# A nanobody against a Chloroflexota CYTH domain

Our target was a CYTH domain-containing protein from Chloroflexota, and the sequence here may be just one domain of it. The site was a largely nonpolar stretch of helix, together with nearby strand and loop residues and the end of another helix.

The target sequence: MMSDQEREVKFYIQDLEAMAERLQAGGADLVRQRTFELNLRFDTAFHELHKSGRLLRLRQDDCARVTFKGNAHVEGGVIARTELEFTVDDFAVARRLFEALGYQVVVSYEKYRRIYRLGDVEVVLDELPLGNYLEIEGPTNALIAGVALLLGLDWSRGITTNYLGLFEIARSKRGFTFNDLTFENFRGLTIQPEDMGVSPADE

The starting nanobody: QLQLVESGGGLVQAGGSLRLSCTASGSPLLMGWFRQGPGKEREFVASITRSTGSTYYVDSVKGRFTISRDNAKNTLYLQMNSLKSEDTAVYYCAAIRSISNFGWGHWGKGTRVTVSS

A model of the two together, with the target as the first chain:
Amino acid sequence: MMSDQEREVKFYIQDLEAMAERLQAGGADLVRQRTFELNLRFDTAFHELHKSGRLLRLRQDDCARVTFKGNAHVEGGVIARTELEFTVDDFAVARRLFEALGYQVVVSYEKYRRIYRLGDVEVVLDELPLGNYLEIEGPTNALIAGVALLLGLDWSRGITTNYLGLFEIARSKRGFTFNDLTFENFRGLTIQPEDMGVSPADE
Amino acid sequence: QLQLVESGGGLVQAGGSLRLSCTASGSPLLMGWFRQGPGKEREFVASITRSTGSTYYVDSVKGRFTISRDNAKNTLYLQMNSLKSEDTAVYYCAAIRSISNFGWGHWGKGTRVTVSS
């Protein structure tokens, strides 16, 4: 294990395919094709993880993954936090293990993700019911910012709120009542960036 | 081999100004300034792209420092205003040469800035 520290920034993107083309033209490697993700967020009955800024997630994409994230801090527009991640052989058994330990699924969310690499920096393109996003993850803020500048992204429009936080902002503004961030629940709904208090970084 | 040579360091009173220069032997994709204060790790200060001149600054210098580059002269500048004692450091010019070798892999020897109170 090299490092437990995650460093990333998120941007709302109006034209995700233009970003994909720019990454390819810039020589970024496509390391994971567009893949559907089902994500389960766990917490205790008292919401102990949420109250302390922690999260526990079980994700199904090309494999089953367990992720723990510790308290976040923001420095220079970049989120930094402890991240522990590993794969498991059996998604259903992992879910049952967490439930036996006293955790429960509190929300599920879906997205499609593509992953590119540029040196030691990972650039992901996310498609959610809440719109399209680009995340840059790397070992230093200087490298993350370098990639953002090369992609022509407006750094001042970086987002420090996670997807479930954006979902709650949209819920508060638009008044929808469903609990899960799924494509089916958003059928017939269009969420504008203003509904989440964010602005496109690629305009 | 890309070479980077800094100049312009010196002694200055708090509240004063200095301008650092860095001459590059080529035209790198990105250029930037890092600094290392006494007993501290090297930290990022600011960066600028060749293509558009887009800039990024660490919060502690935003509004006080201005990075610029003259692509015709392959020269990078850092205008430092309203200097504080915590700005005392060796300042290093750095570059990311190309997309195919993407990383802050090219460094000058540094120029010393001392801010006296």
């Amino acid at each position: 294990m090299m490092s437990d520290q995650e460093r990333e920034v998120k941007f709302y993107i109006q034209d995700l395919e233009a970003m994909a083309e720019r990454l390819q033209a810039g020589g970024a490697d496509l390391v994971r094709q567009r893949t559907f993700e089902l994500n389960l967020r766990f917490d205790t009955a008292f919401h102990e993880l949420h109250k302390s800024g922690r999260l526990l997630r079980l994700r199904q994409d090309d494999c089953a993954r367990v992720t723990f994230k510790g308290n976040a801090h923001v420095e220079g527009g970049v989120i930094a936090r402890t991240e522990l991640e590993f794969t498991v052989d059996d998604f259903a058994v992992a879910r049952r293990l967490f439930e036996a330990l006293g955790y429960q699924v509190v929300v599920s969310y879906e997205k499609y993700r593509r992953i590119y690499r540029l040196g030691d920096v990972e650039v992901v393109l996310d498609e959610l019911p809440l719109g399209n996003y680009l995340e840059i993850e790397g070992p230093t803020n200087a490298l993350i910012a370098g990639v953002a500048l090369l992609l022509g992204l407006d750094w001042s429009r970086g987002i420090t709120t996670n997807y479930l936080g954006l979902f709650e902002i949209a819920r508060s503004k638009r008044g929808f009542t469903f609990n899960d961030l799924t494509f089916e629940n958003f059928r017939g709904l269009t969420i504008q960036p203003e509904d989440m208090g964010v602005s496109p970084a690629d305009e | 081999q890309l070479q980077l040579v800094e100049s312009g360091g010196g002694l200055v009173q708090a509240g004063g100004s200095l301008r650092l220069s860095c001459t590059a032997s080529g035209s790198p994709l990105l250029m930037g300034w890092f600094r290392q204060g006494p007993g501290k790790e090297r930290e990022f200060v600011a960066s600028i792209t060749r293509s558009t001149g887009s800039t990024y600054y660490v919060d502690s210098v935003k509004g006080r420092f201005t990075i610029s580059r003259d692509n015709a002269k392959n020269t990078l500048y850092l205008q430092m205003n309203s200097l504080k004692s915590e700005d005392t450091a060796v300042y290093y010019c750095a570059a990311i040469r190309s997309i195919s070798n993407f990383g802050w892999g090219h460094w000058g020897k540094g120029t010393r800035v001392t801010v006296s109170s």

Nothing here was made or assayed in a laboratory; every structure and every effect on binding was a prediction. Numbering runs sequentially along each chain, with no antibody scheme.

At the start, the nanobody met the target helix from Ala142 to Leu150. Binder Phe34, Phe44 and Trp104 gathered around target Ala142, while binder Leu29, Leu30 and Thr49 lay toward the other end. Binder Tyr56 reached target Trp155 on one flank, and binder Ile99 and Phe102 reached target Leu118 on the other. Each step was made on the best design so far, which I'll call the template, and compared with it.

## CDR1 and the CDR2 region along the helix

We began with S54T, in the binder's CDR2, and computed binding went down sharply. Ser54 had only grazed target Leu149, and with threonine the nanobody could not be placed reliably. The added methyl may have disturbed the loop, but so faint a contact did not explain the loss.

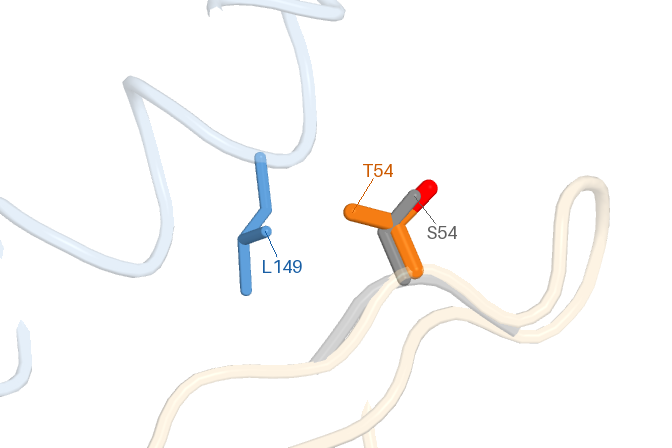
S54T beside target Leu149, with the old side chain in gray, the new one in orange and the target in blue. Here and below, any dashes link polar atoms that lie close in one sampled model; a bond that most other predictions lack is treated as absent in the text.

T49Y was predicted to destabilize the complex greatly. Binder Thr49, at the start of CDR2, had rested against target Leu149, and the variant had no dependable pose. A tyrosine ring was probably too bulky so close to the helix.

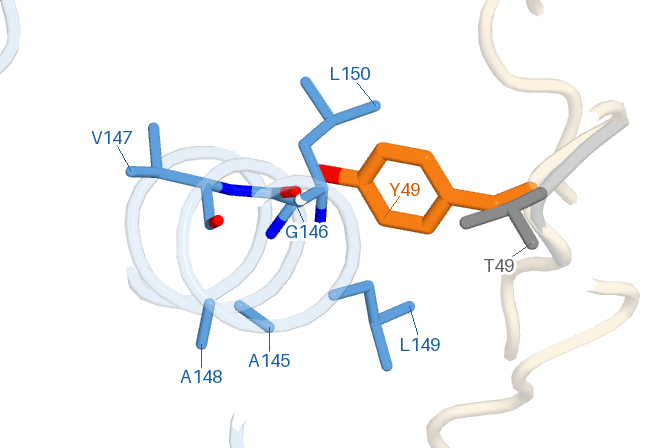
T49Y overlaid on the template's pose, with target Ala145 through Leu150.

In CDR1, L30W was far inferior by the score. Binder Leu30 had covered target Gly146 and Leu150. A glycine leaves a shallow hollow on a helix, and one that held a leucine may not have had room for an indole, although the variant's model was too uncertain to show this.

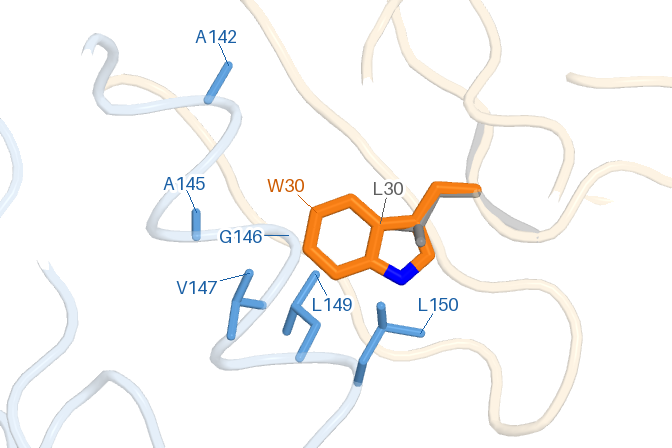
L30W overlaid on the template's pose, near target Gly146, Leu149 and Leu150.

With Y56I, computed binding fell a long way. Binder Tyr56, just past CDR2, had lain against target Ala145 and Trp155 and hydrogen-bonded to the backbone of target Gly76. No credible arrangement emerged with isoleucine, which lacks the hydroxyl and presumably could not span the same surface.

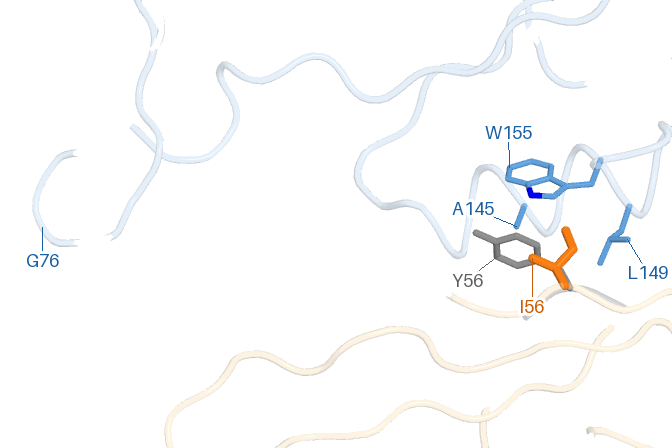
Y56I with target Gly76, Ala145, Leu149 and Trp155.

## CDR3 and the flanks of the helix

G103R, in CDR3, was predicted to stabilize the complex, and this variant became the template. The arginine only brushed target Leu143, just as the glycine had, but neighbouring binder Phe102 gained a contact with target Gly146. Replacing a flexible glycine may have steadied the loop; the arginine's own contacts offered no explanation.

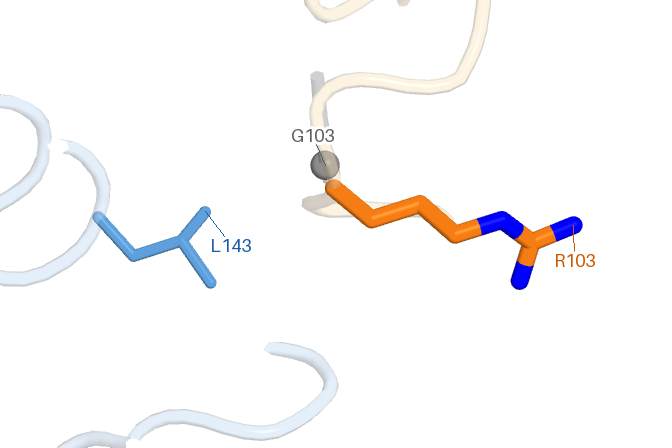
G103R beside target Leu143.

Next came I99N, which was much inferior by the score. In the template, binder Ile99 had nestled against target Gly26, Gly27 and Leu118. Asparagine left the binding mode unresolved, perhaps because an amide is costly to take out of water and a poor partner for leucine.

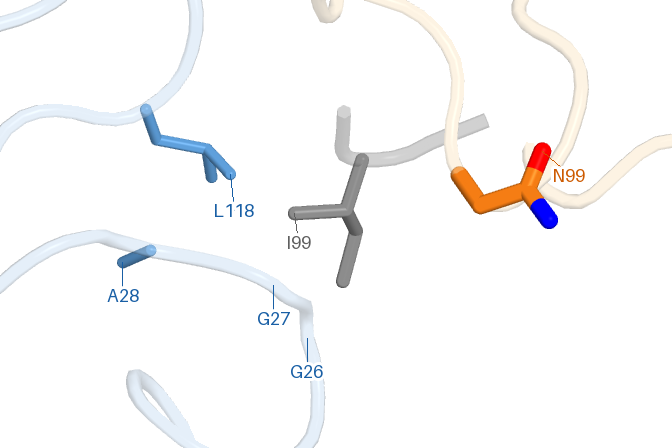
I99N with target Gly26, Gly27, Ala28 and Leu118.

T49F and F102Q together sent computed binding steeply down, with no trustworthy pose. Binder Thr49 had touched target Leu149, while binder Phe102 had sat among target Leu118, Leu143, Gly146, Val147 and Leu150. A ring at 49 could have crowded the helix, and glutamine could have been too polar for that greasy pocket. This step could not separate the two.

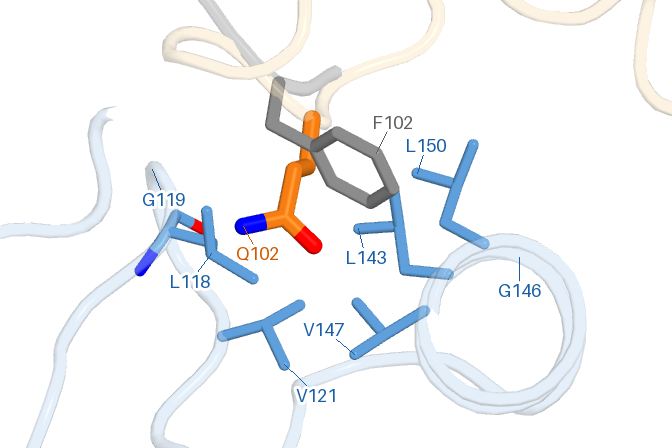
F102Q overlaid on the template's pose, among target Leu118, Leu143, Val147 and Leu150.

Y56F and F102Y together were superior by the score, and both entered the template. Binder Phe56 gave up the hydrogen bond to target Gly76 but stayed against Ala145, Leu149 and Trp155. Binder Tyr102 kept most of the old ring's contacts, traded target Gly146 for Val121, and hydrogen-bonded to the backbone of target Leu143 and Val147. Tyrosine seemed to suit a nonpolar pocket with backbone in reach, though this step alone could not assign the credit.

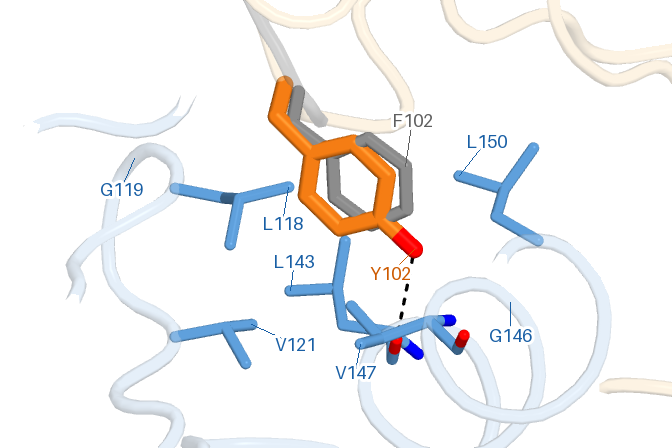
F102Y among target Leu118, Val121, Leu143, Val147 and Leu150.

## Around target Leu149 and Leu150

Computed binding went up with T49L, and the change was carried forward. Binder Thr49 had reached only target Leu149, whereas leucine also reached Leu150. Meanwhile, binder Leu30 lost its own contact with that residue. A moderately sized aliphatic side chain plausibly matched these target leucines better than a small polar one, without the bulk of a ring.

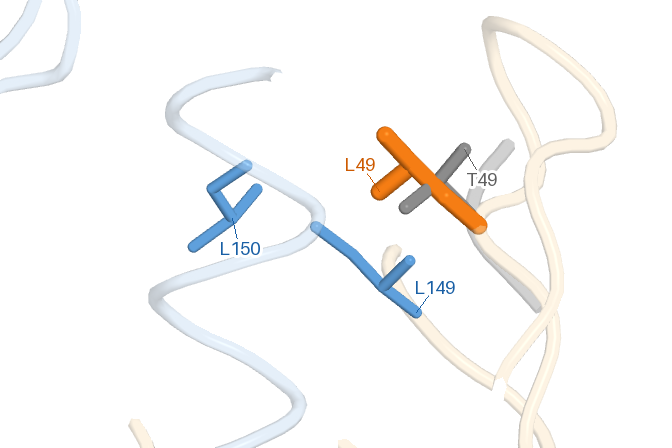
T49L with target Leu149 and Leu150.

The pair L30Y and L49M was predicted to destabilize the complex severely. Binder Leu30 had lain over target Gly146, and binder Leu49 against target Leu149 and Leu150; the variant could not be positioned with any certainty. The earlier tryptophan result made a ring at 30 suspect, but the more flexible methionine may also have contributed.

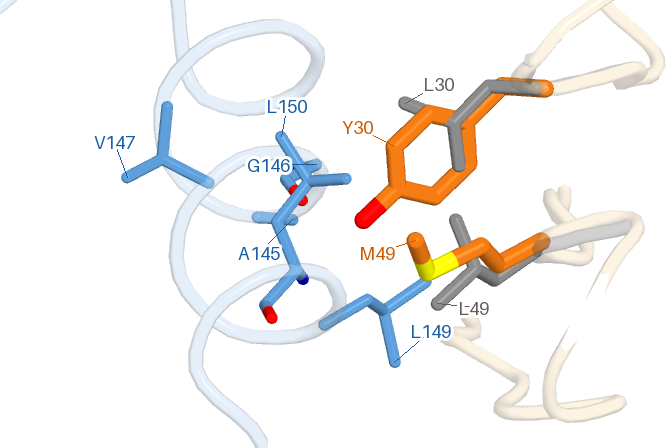
L30Y and L49M overlaid on the template's pose, with target Gly146, Leu149 and Leu150.

## Target Ala142, Leu143 and the Gly26 edge

Back in CDR3, W104I proved far inferior by the score. Binder Trp104 had covered target Ala142 and Leu143, and no convincing complex was found without it. Isoleucine is also hydrophobic, so the breadth and flatness of the indole probably mattered.

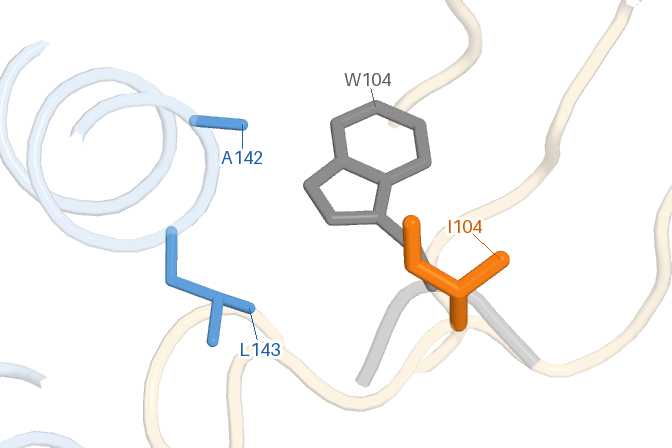
W104I overlaid on the template's pose, with target Ala142 and Leu143.

When I99V was combined with W104F, computed binding dropped heavily and the pose became unreliable. Binder Ile99 had contacted target Gly26 and Leu118, and binder Trp104 target Ala142 and Leu143. Both changes kept the chemical class while shrinking the side chain, so either or both may have left a gap.

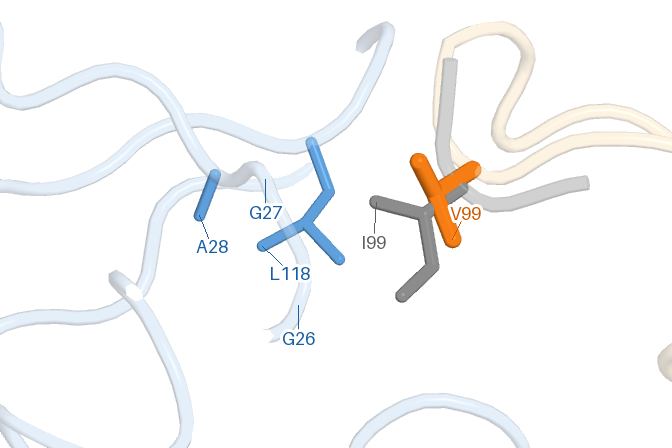
I99V overlaid on the template's pose, with target Gly26, Gly27, Ala28 and Leu118.

## The middle of the helix and its neighbours

L30D was predicted to destabilize the complex markedly, and its placement was in doubt. Binder Leu30 had been resting on target Gly146, which has no side chain to answer a charge. Burying aspartate there would likely have been expensive.

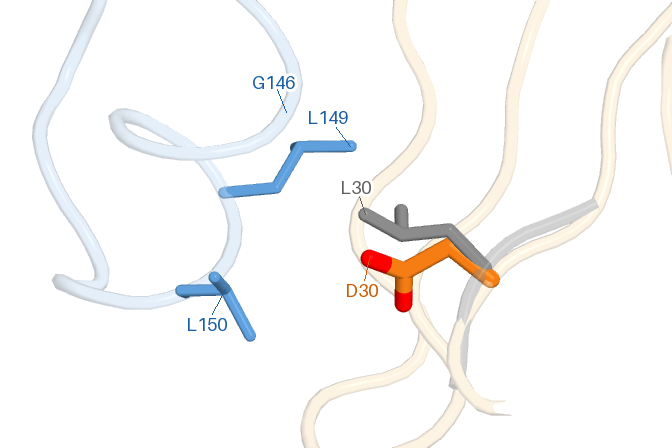
L30D overlaid on the template's pose, with target Gly146, Leu149 and Leu150.

Y102N took computed binding far below that of the template. Binder Tyr102 had filled the space between the helix and target Leu118 and Val121, while bonding to the helix backbone. Asparagine gave no settled pose. It can form hydrogen bonds, but it was probably too short and too polar to stand in for the ring.

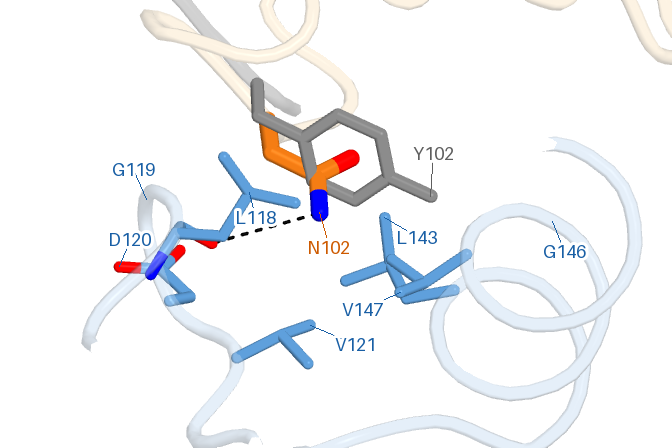
Y102N among target Leu118, Val121, Leu143 and Val147.

By the score, Y102S with W104Y was greatly inferior. Both original binder rings had leaned on target Leu143, with Tyr102 extending into the pocket and Trp104 over target Ala142. The new contacts could not be read with confidence. Serine presumably left the pocket largely empty, and the separate effect of tyrosine at 104 remained unknown.

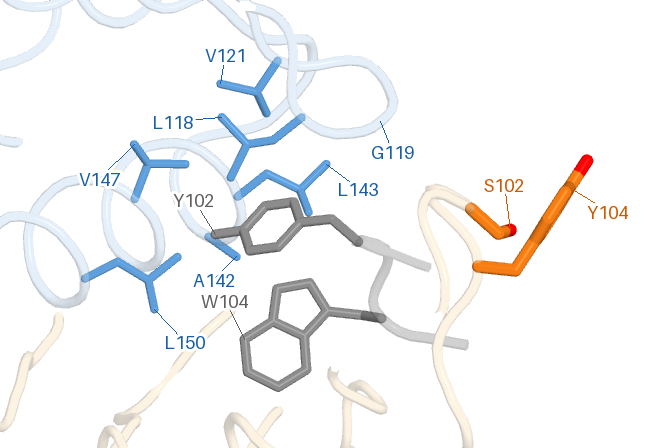
Y102S and W104Y overlaid on the template's pose, with target Leu118, Ala142, Leu143 and Val147.

F56Y left computed binding about level, so the template kept Phe56. The restored tyrosine regained its hydrogen bond to the backbone of target Gly76, held on to Ala145 and Trp155, and lost touch with Leu149. The hydroxyl apparently brought little net benefit here, which suggested that F102Y had supplied the gain in the earlier paired step.

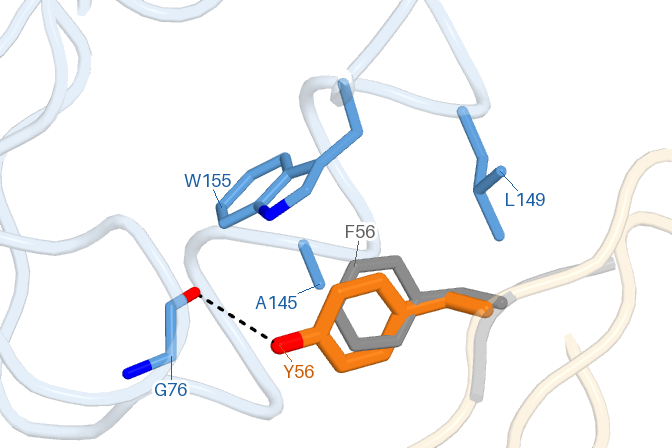
F56Y with target Gly76, Ala145, Leu149 and Trp155.

## The whole interface

The best design of the series carried T49L, Y56F, F102Y and G103R. It was far superior to the start by the score, and its interface was predicted with confidence.

Its sequence: QLQLVESGGGLVQAGGSLRLSCTASGSPLLMGWFRQGPGKEREFVASILRSTGSTFYVDSVKGRFTISRDNAKNTLYLQMNSLKSEDTAVYYCAAIRSISNYRWGHWGKGTRVTVSS

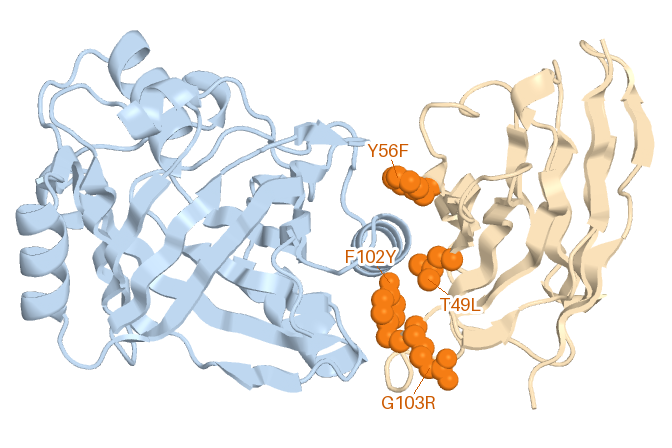
The whole final complex, with the target in pale blue, the binder in pale orange and the side chains that differ from the start as orange spheres.

So what did this target want from a binder? The predictions favored closely fitted hydrophobic cover along its helix. In the binder's CDR3, that meant tyrosine at 102, combining packing with backbone hydrogen bonds, a broad tryptophan at 104 and isoleucine at 99. Arginine was preferred to glycine at 103, for unclear reasons. Elsewhere they favored leucine at 30 and 49, serine over threonine at 54, and either phenylalanine or tyrosine at 56. Binder Leu29, Phe34 and Phe44 also lined the interface but were never varied.

The predictions argued against bulky rings at 30 and 49, a negative charge at 30, small polar side chains at 99 and 102, and isoleucine in place of the rings at 56 and 104. On this modelled surface, a nonpolar side chain also needed the size and shape that suited its position.